# Shaping a nanobody interface against Darcynin 1

The target was Darcynin 1, a protein from the Terrabacteria group, and the chain used may represent a single domain. Its binding site combined a helical face with a neighbouring strand and short stretches of loop.

Target sequence: MSSPPPPPPVEPAPALTVLLLYTVTPAWLSLSREERRQVEQATLRPLLSRWAPGVRARLYDAEAFTARCSDFAVLEASDLLQFSFFYEALRDTALFTVPYLVVNDLIVGLENGFRHYERQDGLE

Starting nanobody sequence: QVQLVETGGGLVQPGGSLRLSCTASGFISSNQLMTWYRQAPGKQRELVAVILAAFGLSNYTDSVRGRFTISRDNTKNMVYLQMNSLKPEDTAVYYCNVMGVQSWGQGTQVTVSS

The target's helical face included L80, L81, F83, S84, F85, Y87, E88 and R91, while its strand ran from V103 to G109 and led into a loop at L110. Every structure and effect on binding described here was computed, not measured.

A script made each candidate by introducing substitutions into the best design so far, called the template. Below, residues belong to the nanobody unless assigned to the target.

## CDR2 and CDR3 across the site

For the F55Y+N59F candidate, predicted affinity fell sharply relative to the starting template. In CDR2, F55 had rested on target L110 and G113, and N59 on target L81. The substitutions added a hydroxyl to one side chain and replaced the other's amide with a bulky ring. No reliable complex emerged, and their effects could not be separated.

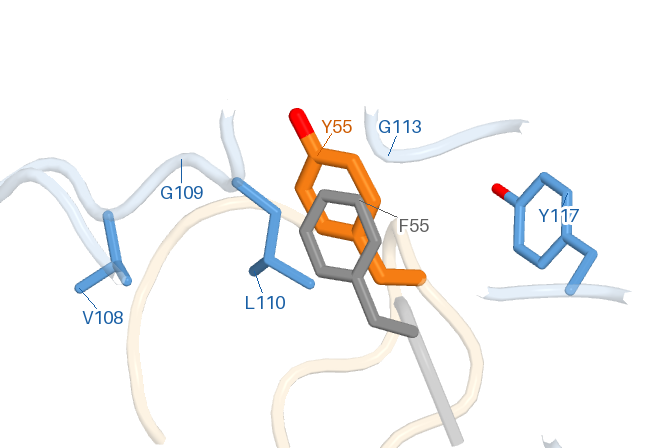
F55Y is shown near target V108, L110 and G113, with the old side chain gray, the new one orange and target residues blue. These views use one predicted model apiece and draw its polar contacts as dashes; the text goes by what most predictions agree on, which may be fewer bonds.

The N59H candidate was predicted to lose affinity. Histidine replaced the small amide beside target L81, and the nanobody could no longer be placed with confidence. Since this was the only change, it suggested that position 59 accommodated a ring poorly.

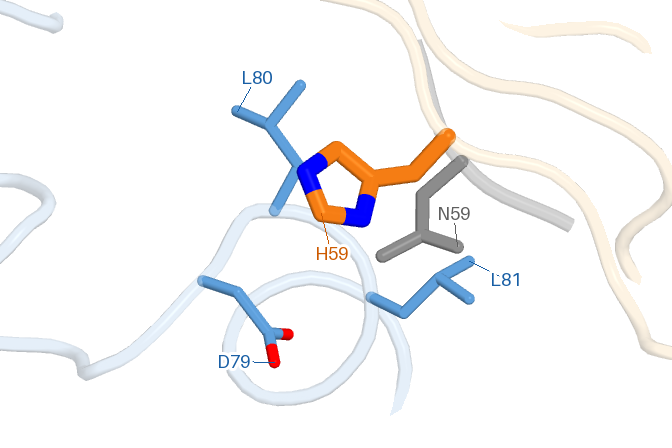
N59H is shown with target D79, L80 and L81.

Engineered into the template, G100W left modelled binding about the same. Glycine in CDR3 had only grazed target Y87, V103 and L106, whereas tryptophan lay against the latter two. Q32 gained a hydrogen bond to target D105, Q102 reached target F96, and M99 exchanged target F83 for L106. The added contact brought no clear benefit, and the template was kept.

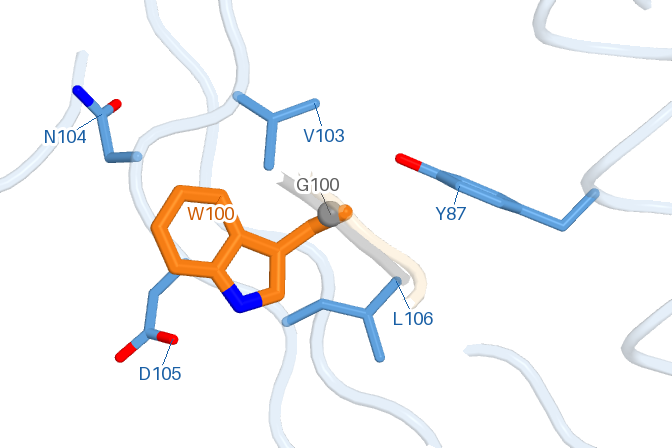
G100W is shown with target Y87, V103, D105 and L106.

For F55E+M99F, computed affinity dropped steeply. F55 had covered target L110, while M99 had fitted against target F83, S84 and Y87. A charge on a nonpolar surface could have been costly, as could a rigid ring in place of flexible methionine, but there was no dependable structure to distinguish these explanations.

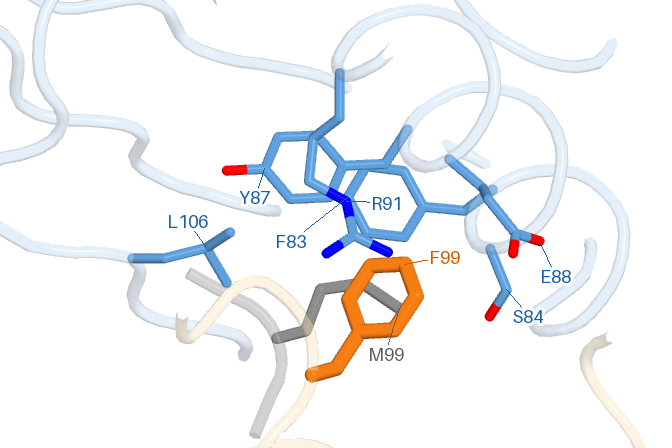
M99F is shown among target F83, S84, Y87 and L106.

## The binding loops along the target strand

The N31D+L57A candidate was expected to lose much of its affinity. N31 in CDR1 had formed a hydrogen bond to the backbone of target V108, and L57 had leaned on target P14 and L110. Aspartate lacks asparagine's side-chain hydrogen-bond donor, and alanine lacks leucine's reach. Either loss might have mattered, although the new arrangement was too uncertain to interpret.

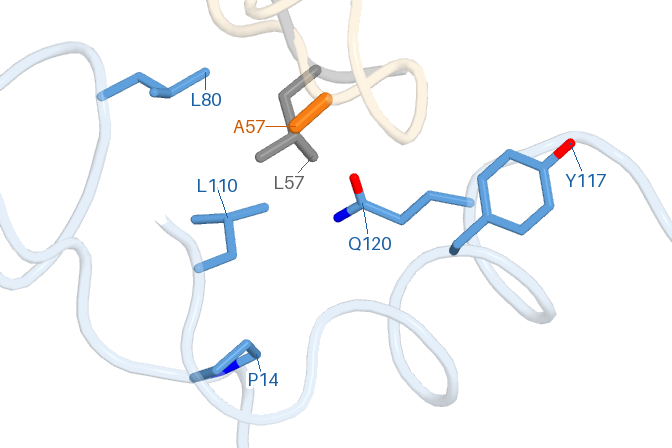
L57A is shown with target P14, L80 and L110.

Introduced alone, L57S greatly loosened predicted binding. The leucine that had met target P14 and L110 became small and polar, and no convincing binding orientation was found. This suggested that the position needed some nonpolar bulk.

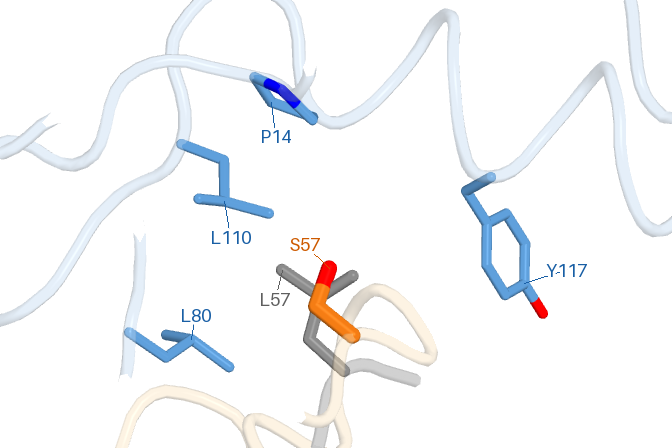
L57S is shown with target P14, L80, L110 and Y117.

For L33I+G100Y, predicted affinity rose sharply, and this candidate became the template. I33 retained leucine's contacts with target L80, F83 and V108, while Y100 reached target D105, which glycine had not. Q32 also gained a hydrogen bond to the backbone of target L106, and M99 settled against that same residue. Isoleucine's branching near the backbone or tyrosine's larger surface may have improved the fit along the strand, but neither was tested alone.

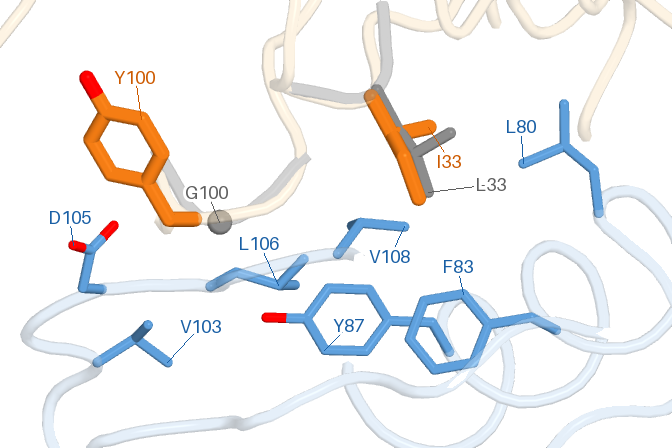
L33I+G100Y is shown with target L80, F83, D105, L106 and V108.

The L52N+Y100M candidate was predicted to gain affinity, and both substitutions were carried forward. N52 kept leucine's contact with target V108. Where tyrosine had lain on target D105, methionine extended across target V103, D105 and L106, perhaps because a flexible chain followed the strand more closely. N31 added packing against target V108 and Q102 against target R91, while T61 left target F85. The gain could be assigned only to the pair.

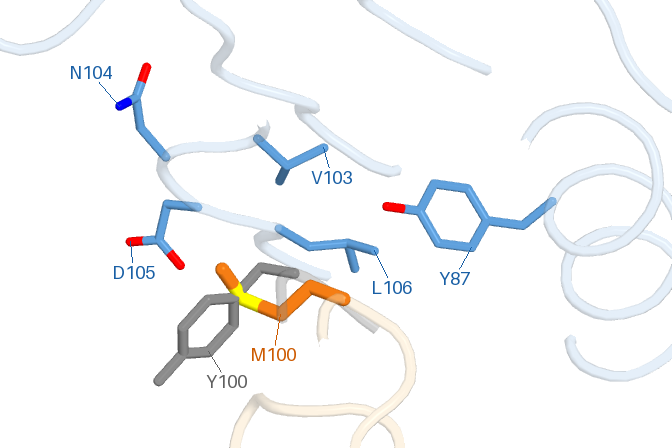
Y100M is shown with target Y87, V103, D105 and L106.

Built into this template, F55R+L57F severely weakened modelled binding. F55 had spanned target V108, G109 and L110, whereas L57 now only brushed target L80 and L110. Arginine brought charge to a largely nonpolar patch, and phenylalanine may have crowded its edge. Without a trustworthy complex, both explanations remained tentative.

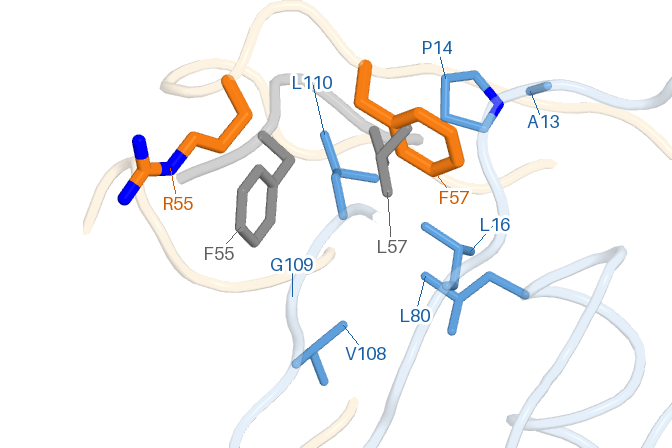
F55R+L57F is shown with target P14, L80, V108, G109 and L110.

## Contacts around the helical face

For N52L+Q102D, computed affinity fell. The restored leucine touched target L80 as well as V108, and D102 turned a packing contact with target R91 into a salt bridge. L47 and T61 also gained contacts on the helix. However, Y37 lost its hydrogen bond to target E88, and both N31 and F55 lost packing against target V108. These losses may have outweighed the attractive local changes.

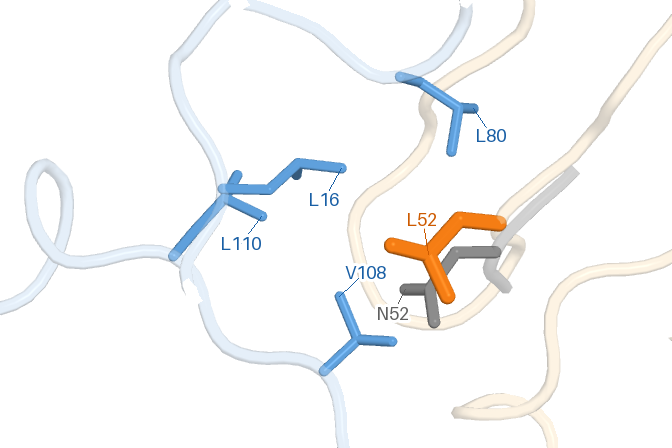
N52L is shown with target L16, L80, V108 and L110.

The N31G+N59F candidate was predicted to suffer a large loss of affinity. N31 had lain against target I107 and V108 while hydrogen-bonding to the latter's backbone, and glycine removed that side chain entirely. Phenylalanine again replaced the amide beside target L81. The complex could not be modelled reliably, so either substitution could have been responsible.

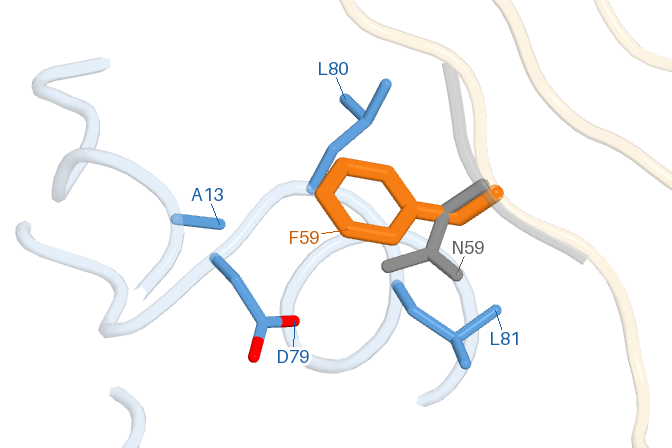
N59F is shown with target A13, D79, L80 and L81.

Engineered into the template, V101H tightened predicted binding and was retained. Histidine, like valine before it, made only glancing contact with target R91. Elsewhere, T61 regained target F85 and Q102 moved off target R91. These contacts did not clearly explain the improvement, although an indirect effect on the shape of CDR3 was possible.

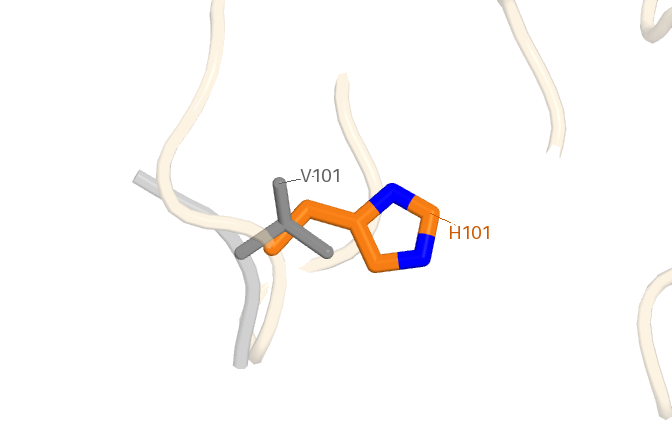
V101H is shown with no target residue close enough to be drawn.

## CDR1 and CDR2 at the margins of the site

For S29K, expected affinity declined relative to the new template. Serine had made no persistent contact, while lysine formed a salt bridge with target D105. The cost of restraining and partly desolvating lysine may have exceeded the benefit, but the contacts alone did not account for the decline.

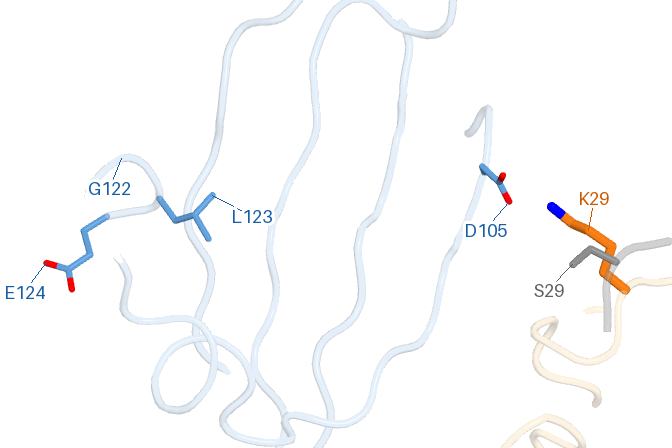
S29K is shown with target D105, G122, L123 and E124.

The V50Q+N59D candidate was computed to lose affinity. Q50 kept valine's contact with target L80, reached target L81, and formed hydrogen bonds to that residue's backbone and to target S84. D59 still touched target L81 but placed a negative charge near target D79, while L47 lost target F85. Charge repulsion, or the cost of burying a polar glutamine, may have outweighed the new bonds.

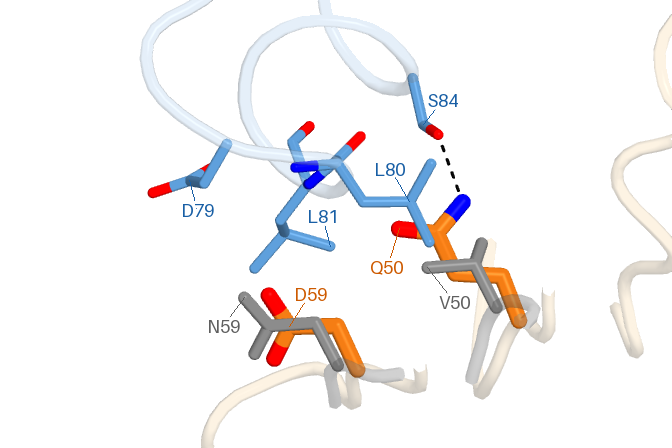
V50Q+N59D is shown with target D79, L80, L81 and S84.

Placed in the template by itself, L57A loosened modelled binding. Leucine had lightly touched target L80 and L110, and alanine retained only the faint contact with the former. Even a marginal side chain seemed to contribute, perhaps by shielding nonpolar surface or supporting CDR2.

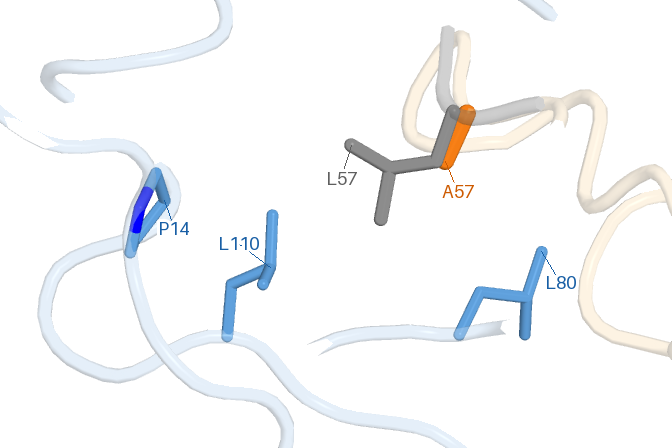
L57A is shown beside target P14, L80 and L110.

For S30T+L57N, predicted affinity fell far below that of the template. Neither serine nor threonine at position 30 engaged the target steadily, while N57 skimmed target L80 and no longer reached target L110. N52 and F55 both lost target V108, L47 shifted from target F85 to S84, and V50 gained target L81. The earlier single substitutions at position 57 made L57N the likelier cause, though S30T could not be excluded.

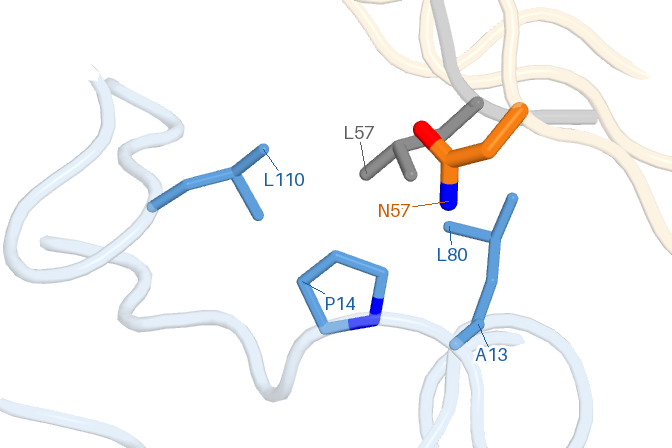
L57N is shown with target A13, P14, L80 and L110.

The N31L candidate was predicted to lose a great deal of affinity. Asparagine had both packed against target V108 and bonded to its backbone, whereas leucine barely reached target L106 and V108. The two side chains are similar in size, so the result pointed to the amide's hydrogen bond as the important feature.

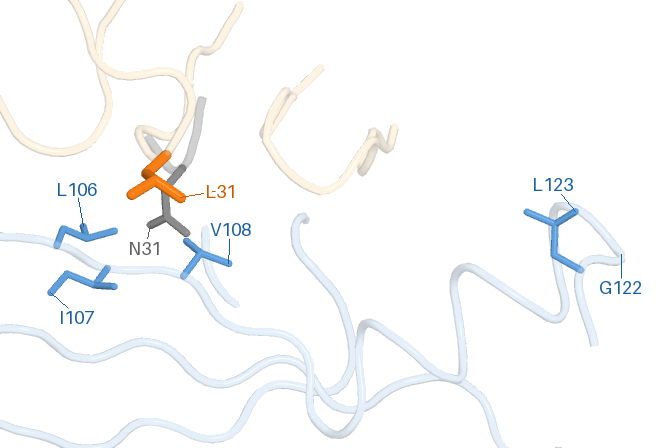
N31L is shown with target L106, I107 and V108.

Introduced into the template, S29G+V50I weakened computed binding. Position 29 remained without a steady partner, and I50 met target L80 as valine had. N31 gained target I107 and Q102 gained target R91, but Y37 lost a hydrogen bond to target R91 and T61 left target F85. A more flexible CDR1 or extra bulk at position 50 might have shifted the framework against the helix.

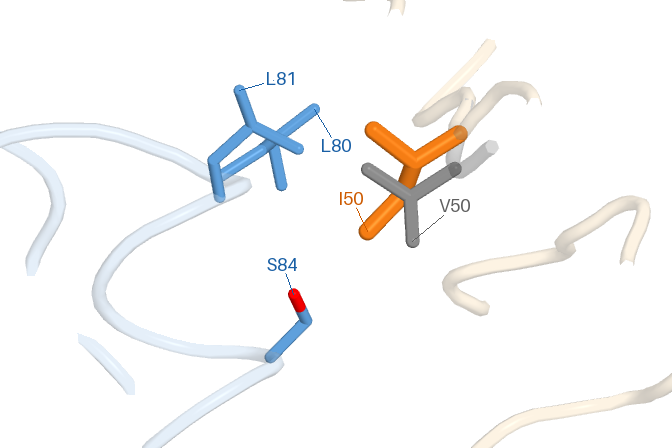
V50I is shown with target L80, L81 and S84.

## The interface as a whole

The best design carried L33I+L52N+G100M+V101H. Its predicted binding was far better than that of the starting nanobody, and its interface was modelled with confidence.

Final nanobody sequence: QVQLVETGGGLVQPGGSLRLSCTASGFISSNQIMTWYRQAPGKQRELVAVINAAFGLSNYTDSVRGRFTISRDNTKNMVYLQMNSLKPEDTAVYYCNVMMHQSWGQGTQVTVSS

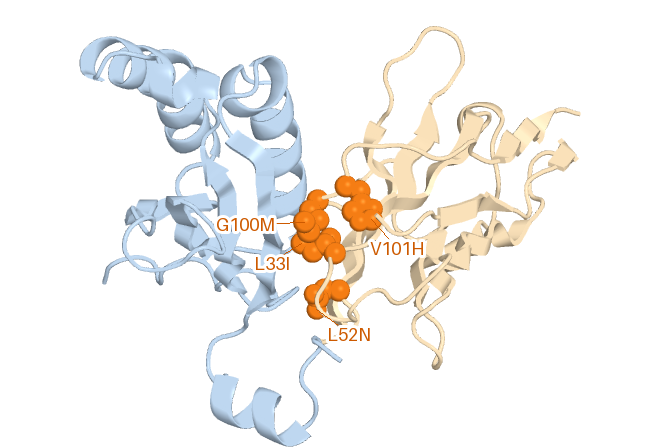
The final complex is shown with the target pale blue, the nanobody pale orange and the side chains that differ from the start as orange spheres.

The predictions favored a largely nonpolar surface bridging the target's helix and strand. I33 lay across target L80, F83, L106 and V108, while M99 covered target F83, S84, Y87 and L106 and made a backbone hydrogen bond to target R91. On the helical side, compact V50 met target L80, neutral N59 met target L81, and framework L47 and T61 met target F85. Y37 supplied hydrogen bonds to target E88 and R91.

Along the strand, the clearest predicted preference was for asparagine at position 31, bonded to the backbone of target V108. The favored design also kept aromatic F55 over target V108 to L110, with leucine beside it at position 57. Flexible M100 covered target V103, D105 and L106, although it, I33 and N52 were supported only as members of pairs. Histidine at position 101 helped on its own despite little direct contact.

The predictions argued against removing the amide at position 31, making position 57 smaller or polar, and placing a ring at position 59. Paired substitutions also cast doubt on a charge at position 55 and an acid near target D79. Candidates with new salt bridges at the rim fared worse, so the predictions favored preserving the central packing and hydrogen bonds over adding peripheral charge pairs.